# Nanobody variants against a DUF3892 domain-containing protein from Herbaspirillum

Target sequence: MPIIRVITAVNYNKQGNVQYVRWGLANTDTNRWMAAPSESHVIHVLEALKYGEEVWTVFADGDKIVPGPRVQAVKLRPGLKTIALQHPEGEEPAHTLERMAVF

Starting nanobody (numbered sequentially): EVQLVESGGGLVRAGGSLRLSCAASLRTSSRFVHSIGWFRQDPGKEREFVAAINWNSGSTSYPDSVKGRFTISKDNARNAVYLQMNNLKPEDTAVYYCAVRFLFNSGYDGFDYWGQGTQVTVSS

Backbone model:
């Protein structure tokens, strides 16, 4: 499917956990936003992941945008989920959640 | 960081064949790759489009100057792109560059990252 969700920035609460994201819906065949990035509570990202939607990230590289890792749901503690970025095994990741743009 | 490494260049006689390879070191998923292409450039001239392949659909594009002689292909498992060049002519002599176009960027012809190039020389 050529449709993916893309997180462009994250917002942290006072405890240092992701509370909001800025994300949009992109068509990978046309190179266009189908829904421009807007701010949403992280629970909506978790809901999209639950229904099997692909959620990806992007990072800044000067005036360019660099694709980032895929997003997955993880348990923060019993009964509470959050998002994390998938990283290749055996390499130190360059594009980590803490390095994403913040708002 | 994105790195593209070309290989397979060299000296060949007119009418011969070469196969260029482009190994992409992507820290990101190929999901964001819109297309990968080949360009060539003589010293003092502008870069010339040679071939491109859309990463998701597999659609290919060529200018008339190489159509029927050059074939671009990809290997998703190796994150590699190949350019098979047949029936080479002296005017095909150039440095050949591999380039990647990511979504949402607008570099030269939409290609944002470039390899360092590999020399192809076609002798008469």
């Amino acid at each position: 499917m050529p449709i993916i969700r893309v997180i462009t920035a994250v917002n942290y609460n006072k405890q240092g956990n992701v509370q909001y994201v800025r994300w949009g819906l992109a068509n990978t065949d046309t190179n266009r936003w189908m829904a421009a990035p807007s701010e949403s509570h992280v629970i909506h990202v978790l809901e999209a992941l639950k229904y099997g939607e692909e959620v990806w990230t992007v990072f800044a590289d000067g005036d360019k945008i660099v694709p980032g890792p895929r997003v997955q749901a993880v348990k923060l503690r019993p009964g509470l989920k959050t998002i994390a970025l998938q990283h290749p095994e055996g390499e130190e990741p360059a594009h980590t959640l803490e390095r994403m743009a913040v708002f | 960081e994105v790195q593209l490494v070309e290989s397979g260049g060299g000296l060949v006689r007119a009418g011969g064949s070469l196969r260029l390879s482009c190994a992409a070191s992507l820290r990101t998923s190929s999901r964001f790759v819109h297309s990968i292409g080949w360009f060539r450039q003589d010293p003092g001239k502008e870069r010339e489009f040679v071939a491109a392949i859309n990463w998701n659909s597999g659609s290919t594009s060529y200018p008339d100057s190489v159509k029927g002689r050059f074939t671009i292909s990809k290997d998703n498992a190796r994150n590699a792109v190949y350019l098979q060049m047949n029936n080479l002519k002296p005017e095909d002599t150039a440095v050949y560059y591999c380039a990647v176009r990511f979504l949402f960027n607008s570099g030269y012809d939409g290609f944002d990252y470039w390899g360092q190039g590999t020399q192809v020389t076609v002798s008469s």

All structures were computed, and every statement about binding is a prediction from a modeled interface rather than a measurement.

## 1. S29->T/L103->E

The first variant altered S29 in CDR1 and L103 in CDR3. Their contacts were unknown because the starting design had no reliable docked position. The pair was predicted to bind more weakly and was dropped. Its placement was also uncertain, and neither substitution could be blamed individually.

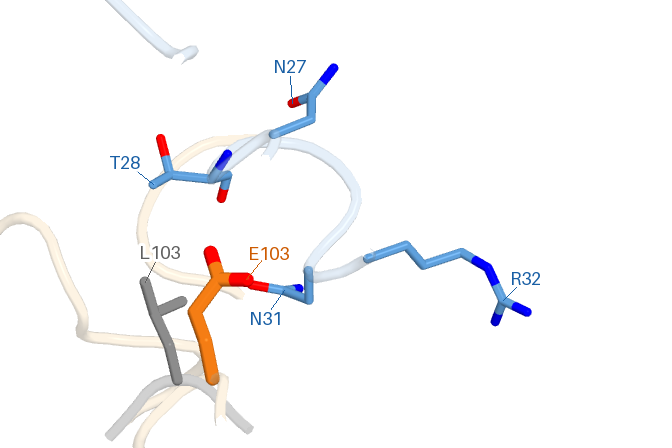
L103->E near target N27, T28, N31 and R32, with the old side chain gray, the new one orange and target residues blue. Throughout, dashed lines are the polar contacts of just the one model drawn; the text follows the consensus of the predictions, so the two can differ.

## 2. S106->T

This substitution added a methyl group to S106 in CDR3, which had no defined contacts. Predicted binding was essentially unchanged, and the starting design remained the running best. The binding mode stayed unresolved.

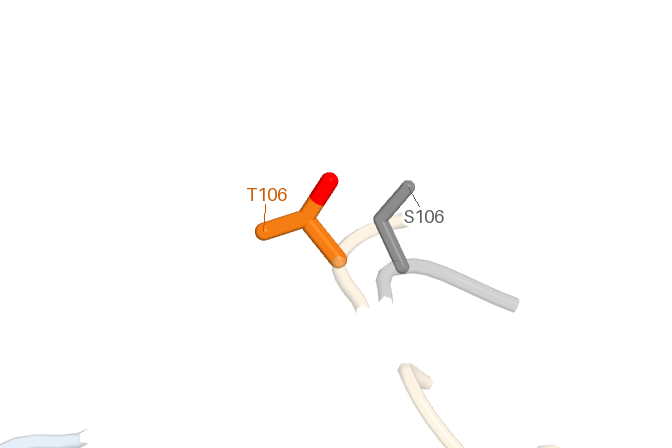
S106->T, with no target residue close enough to draw.

## 3. S29->V

Nonpolar, branched valine replaced CDR1 residue S29, whose partners were still unknown. The substitution was predicted to destabilize the complex and was not kept. No dependable pose emerged to explain why.

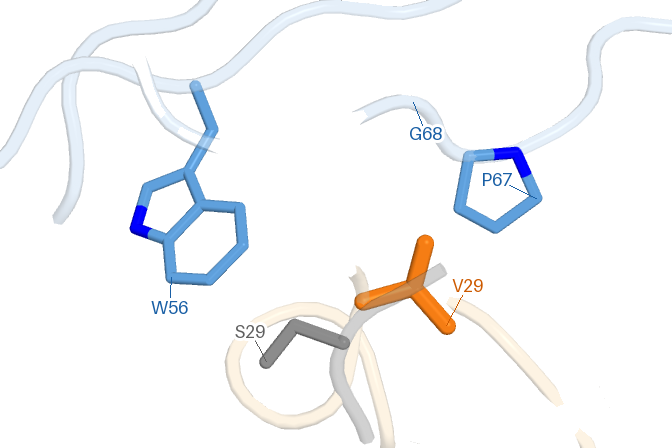
S29->V near target W56, P67 and G68.

## 4. F104->R/Y113->M

Two CDR3 aromatics without established contacts gave way to a charged arginine and a flexible methionine. Weaker binding was predicted, so the starting design stood. The variant could not be placed reliably, and the two effects could not be separated.

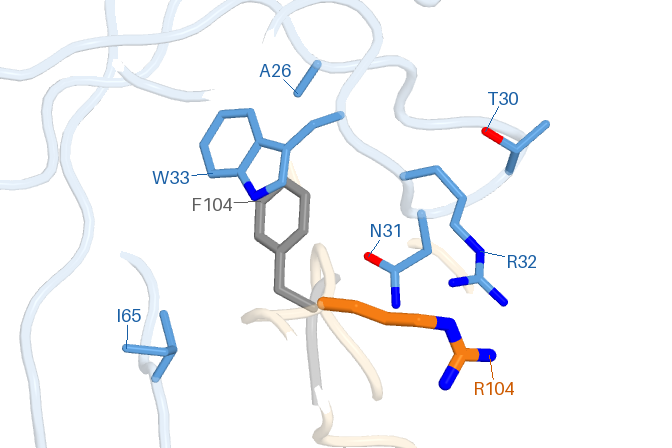
F104->R near target A26, N31, R32, W33 and I65.

## 5. F104->W

Here F104, still without known partners, received a larger aromatic ring. This variant was predicted to bind more weakly and was discarded. Docking remained uncertain, but extra ring area evidently offered no advantage.

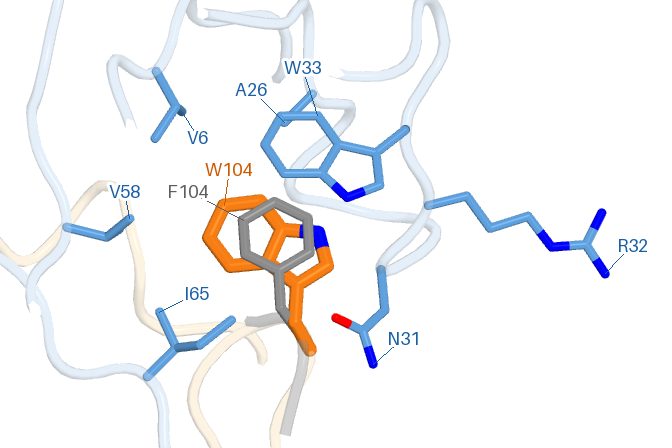
F104->W near target V6, A26, W33 and I65.

## 6. F32->L/S106->T

A smaller hydrophobic side chain at CDR1 position 32 was combined with threonine at 106, neither site having defined contacts beforehand. The variant was predicted to bind more tightly and became the running best.

A credible pose now appeared, with L32 resting against target W56 and P67, while T106 made no persistent contact. Since S106->T alone had been neutral, leucine was the likely cause, perhaps fitting this nonpolar patch better than a rigid phenyl ring.

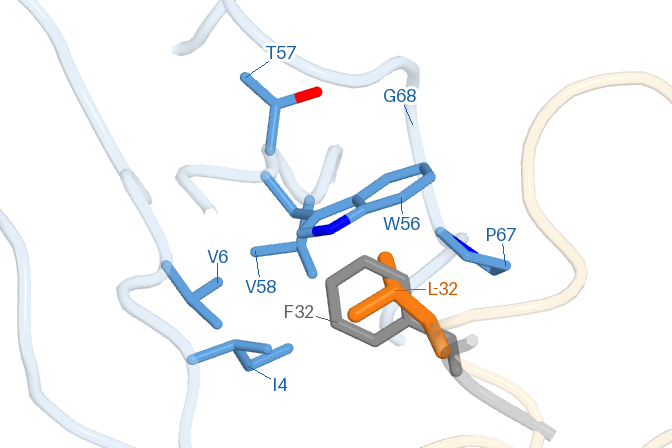
F32->L near target I4, V6, W56 and P67.

## 7. L32->F/S57->G

Phenylalanine returned in place of L32, which contacted target W56 and P67, and glycine replaced CDR2 residue S57, which grazed target D29. The pair was predicted to destabilize the complex greatly and was rejected. The defined pose vanished, consistent with a preference for leucine at 32, although added CDR2 flexibility may have contributed.

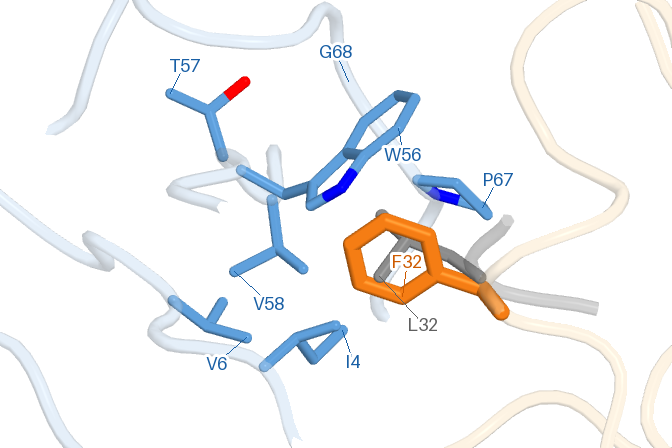
L32->F near target I4, V6, W56 and P67.

## 8. L32->S/R101->H

Small, polar serine replaced L32 at the target's W56/P67 patch. Histidine replaced R101 in CDR3, which only brushed target N31. Much weaker binding was predicted, and the running best was retained. The variant had no reliable placement. Loss of leucine's hydrophobic surface was a plausible cause, but histidine's share was unknown.

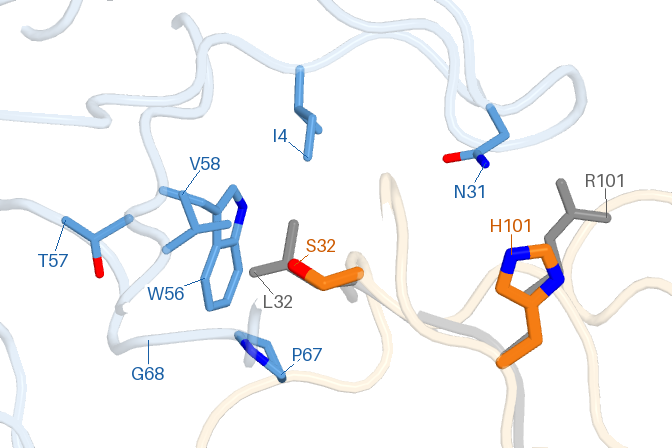
L32->S/R101->H near target N31, W56 and P67.

## 9. F104->G

In the running best, F104 lay against target V6, A26 and W33 and formed a backbone hydrogen bond with target N31. Removing its side chain was predicted to weaken binding, and the substitution was dropped. The pose became uncertain, suggesting that the ring anchored CDR3 in a hydrophobic site.

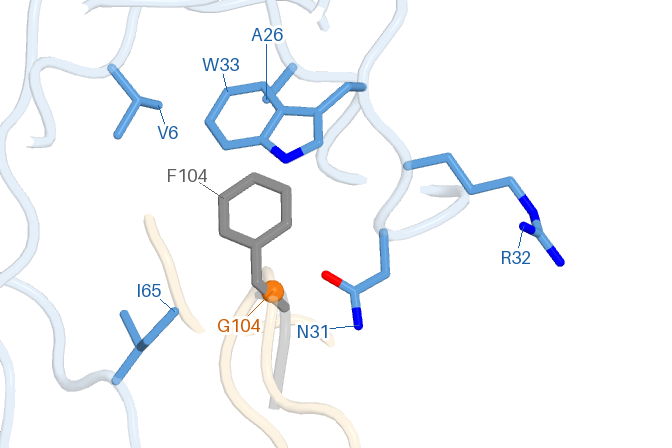
F104->G near target V6, A26, N31 and W33.

## 10. N56->M/N105->I

Two asparagines became hydrophobic. N56 in CDR2 lightly touched target T28 and D29, while N105 in CDR3 contacted target I65 and hydrogen-bonded to its backbone. The variant was predicted to bind far more weakly and was set aside. No trustworthy pose remained. Isoleucine's side chain could not replace the hydrogen bond, a possible reason, though neither substitution was tested alone.

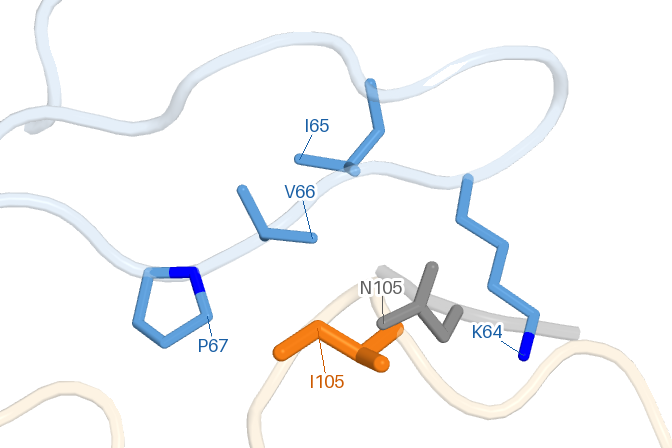
N105->I near target K64, I65, V66 and P67.

## 11. F102->I

F102 in CDR3, which rested on target P67, was exchanged for an aliphatic residue. The predicted stability of the complex stayed about the same, so phenylalanine was kept. I102 also contacted P67, suggesting that nonpolar bulk sufficed there. Elsewhere, the salt bridge between binder R27 and target E91 disappeared without an evident net cost.

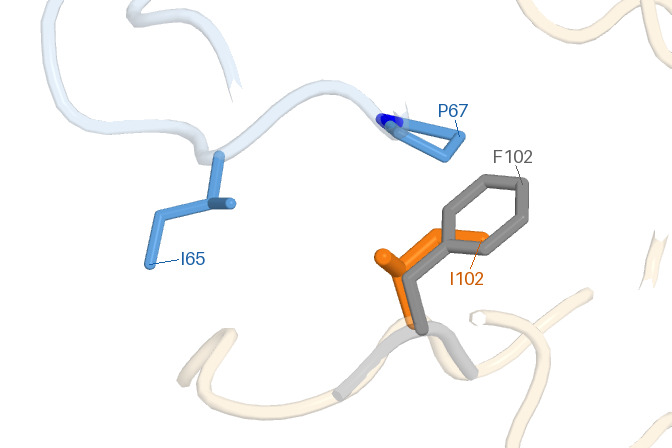
F102->I near target I65 and P67.

## 12. D112->N

D112 in CDR3 lay against target K64 and shared a backbone hydrogen bond with it. Its neutral amide counterpart was predicted to stabilize the complex greatly, and this variant became the running best.

N112 still contacted K64, without the hydrogen bond. Binder N56 gained a hydrogen bond to target T28, F104 reached target I65, and N105 added a backbone hydrogen bond with target N31. Binder R31 lost its hydrogen bond to target T28, and L103 lost contact with target N31. The aspartate had formed no salt bridge with K64, so removing its charge may have cost little and let the loops settle differently. The local contacts alone did not explain the gain.

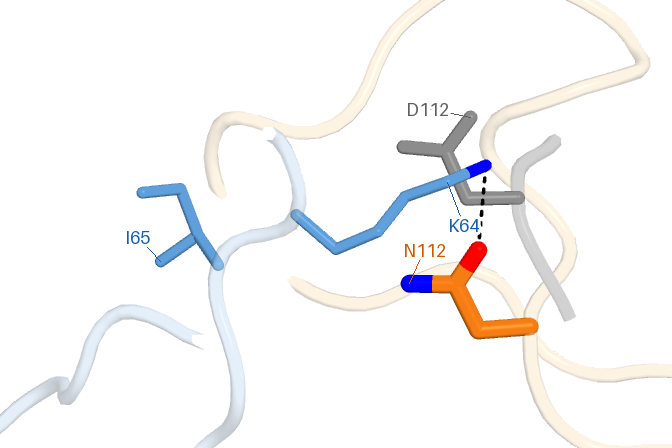
D112->N near target K64 and I65.

## 13. F104->Y

A hydroxyl was added to F104, which now contacted target A26, W33 and I65 and retained its backbone bond with target N31. Binding was predicted to be much weaker, and phenylalanine stayed. Y104 preserved the N31 bond and W33 contact but lost A26 and I65. The site probably accommodated neither the extra length nor the polar tip well.

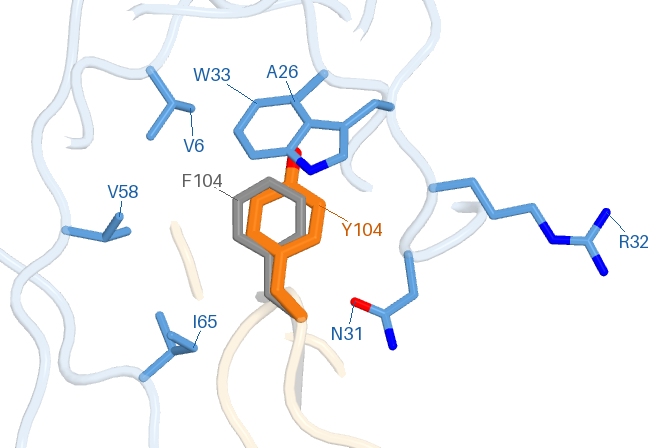
F104->Y near target A26, N31, W33 and I65.

## 14. R31->Y

Binder R31 in CDR1 formed a salt bridge with target E54, hydrogen-bonded to the target M1 backbone, and lay against target I4, E54 and W56. Tyrosine in its place was predicted to destabilize the complex severely and was not adopted. Only the W56 contact survived. A neutral ring apparently could not reproduce arginine's combination of reach, positive charge and hydrogen bonding.

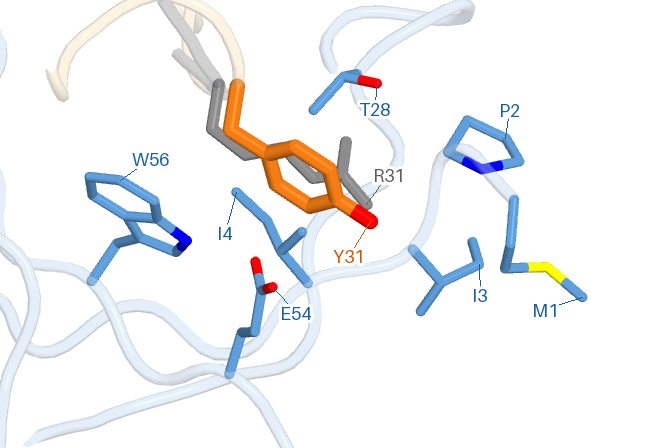
R31->Y near target M1, I4, E54 and W56.

## 15. F104->G/N105->M

This variant removed the F104 ring from target A26, W33 and I65, and the N105 amide from beside the target I65 backbone. Both residues also made backbone hydrogen bonds with target N31. The model predicted far weaker binding, leaving the running best unchanged. The pose was no longer dependable. F104->G alone had already been unfavorable, so methionine's contribution remained unclear.

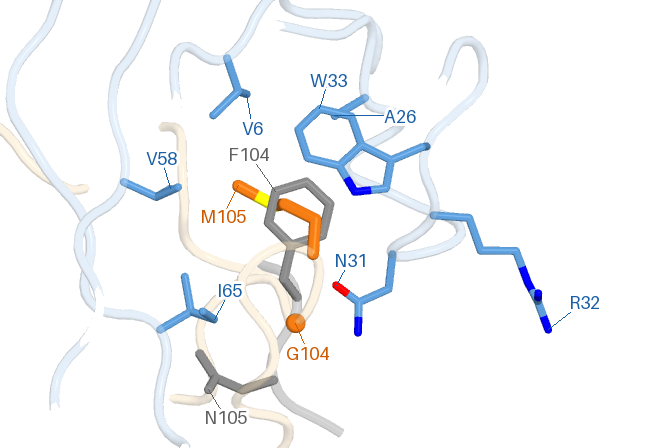
F104->G/N105->M laid onto the earlier design's pose, near target A26, N31, W33 and I65.

## 16. R101->Q

Neutral glutamine replaced R101, which by now had no lasting contact with the target. The substitution was predicted to stabilize the complex and was carried into the running best.

Q101 likewise made no steady contact. However, binder H34 gained a hydrogen bond to the target T28 backbone, and L103 settled against target A26 and N31, while binder D109 lost a backbone hydrogen bond with target K64. The benefit was probably indirect, perhaps through loop positioning.

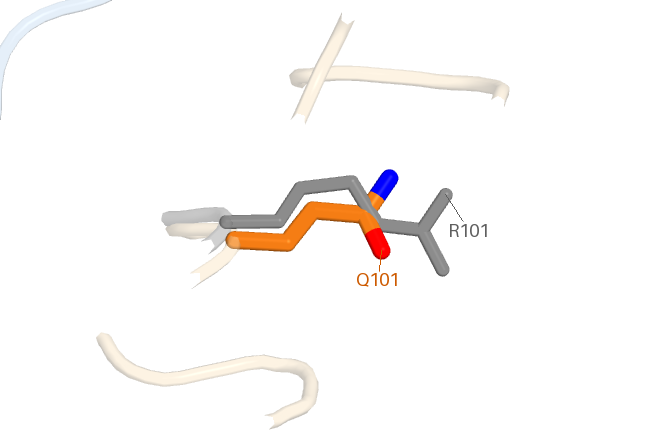
R101->Q, with no target residue near enough to show.

## 17. H34->Y/F104->Y

H34 in CDR1 hydrogen-bonded to the backbone of target T28 and D29 and contacted target D29 and N31. F104 touched target A26, R32, W33 and I65, alongside its N31 backbone bond. With tyrosine at both positions, the nanobody was predicted to bind much more weakly, and the pair was rejected.

Y34 touched target T30 and N31 but lacked histidine's hydrogen bonds, and Y104 again lost I65. Binder S57, L103 and Y113 also lost interactions with target D29, A26 and P67, respectively. Because F104->Y alone had been strongly unfavorable, the cost of H34->Y could not be established.

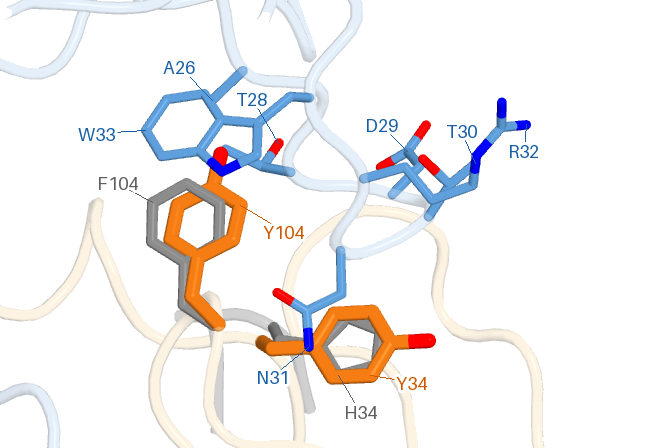
H34->Y/F104->Y near target A26, T28, D29, N31 and W33.

## 18. F104->S

Serine replaced the F104 ring that lay against target A26, R32, W33 and I65. A large destabilization of the complex was predicted, and the substitution was discarded. The variant had no well-defined pose, probably because a small polar side chain left the hydrophobic site unfilled.

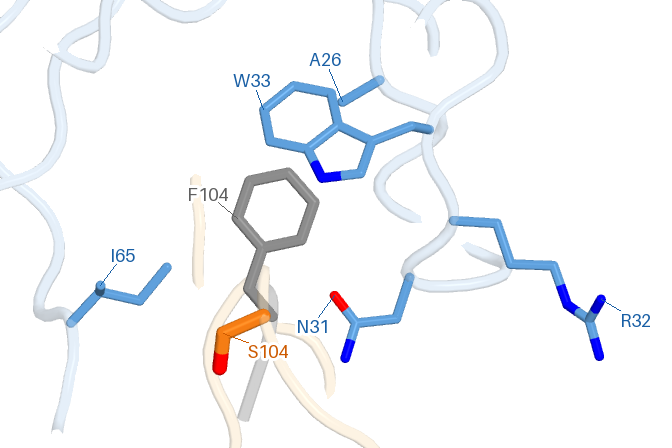
F104->S near target A26, R32, W33 and I65.

## Final design and the target's preferences

The best design was variant 16, carrying F32->L/R101->Q/S106->T/D112->N. It had a confidently modeled interface and was predicted to bind far more tightly than the start.

Final sequence: EVQLVESGGGLVRAGGSLRLSCAASLRTSSRLVHSIGWFRQDPGKEREFVAAINWNSGSTSYPDSVKGRFTISKDNARNAVYLQMNNLKPEDTAVYYCAVQFLFNTGYDGFNYWGQGTQVTVSS

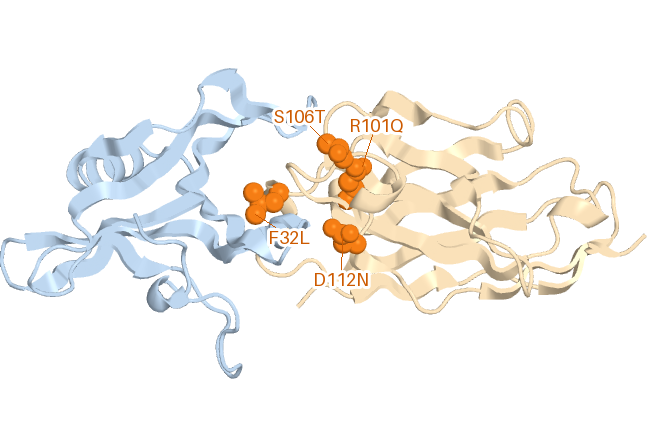
The final complex, with the target pale blue, the binder pale orange and side chains that differ from the start as orange spheres.

The predictions favored closely fitted hydrophobic side chains at two sites. Phenylalanine at binder position 104 suited the site around target A26, W33 and I65, where every larger, smaller or more polar replacement tried fared worse. Leucine at 32 suited target W56 and P67, while position 102 accepted either phenylalanine or isoleucine against P67.

Around these anchors, the predictions favored arginine at 31, paired with target E54, and neutral amides at 101 and 112. Binder H34, N56 and N105 supplied hydrogen bonds to target T28, D29 and I65, though their importance was not tested individually. The clearest changes to avoid were replacing F104, exchanging R31 for a neutral aromatic and restoring the charges at 101 or 112.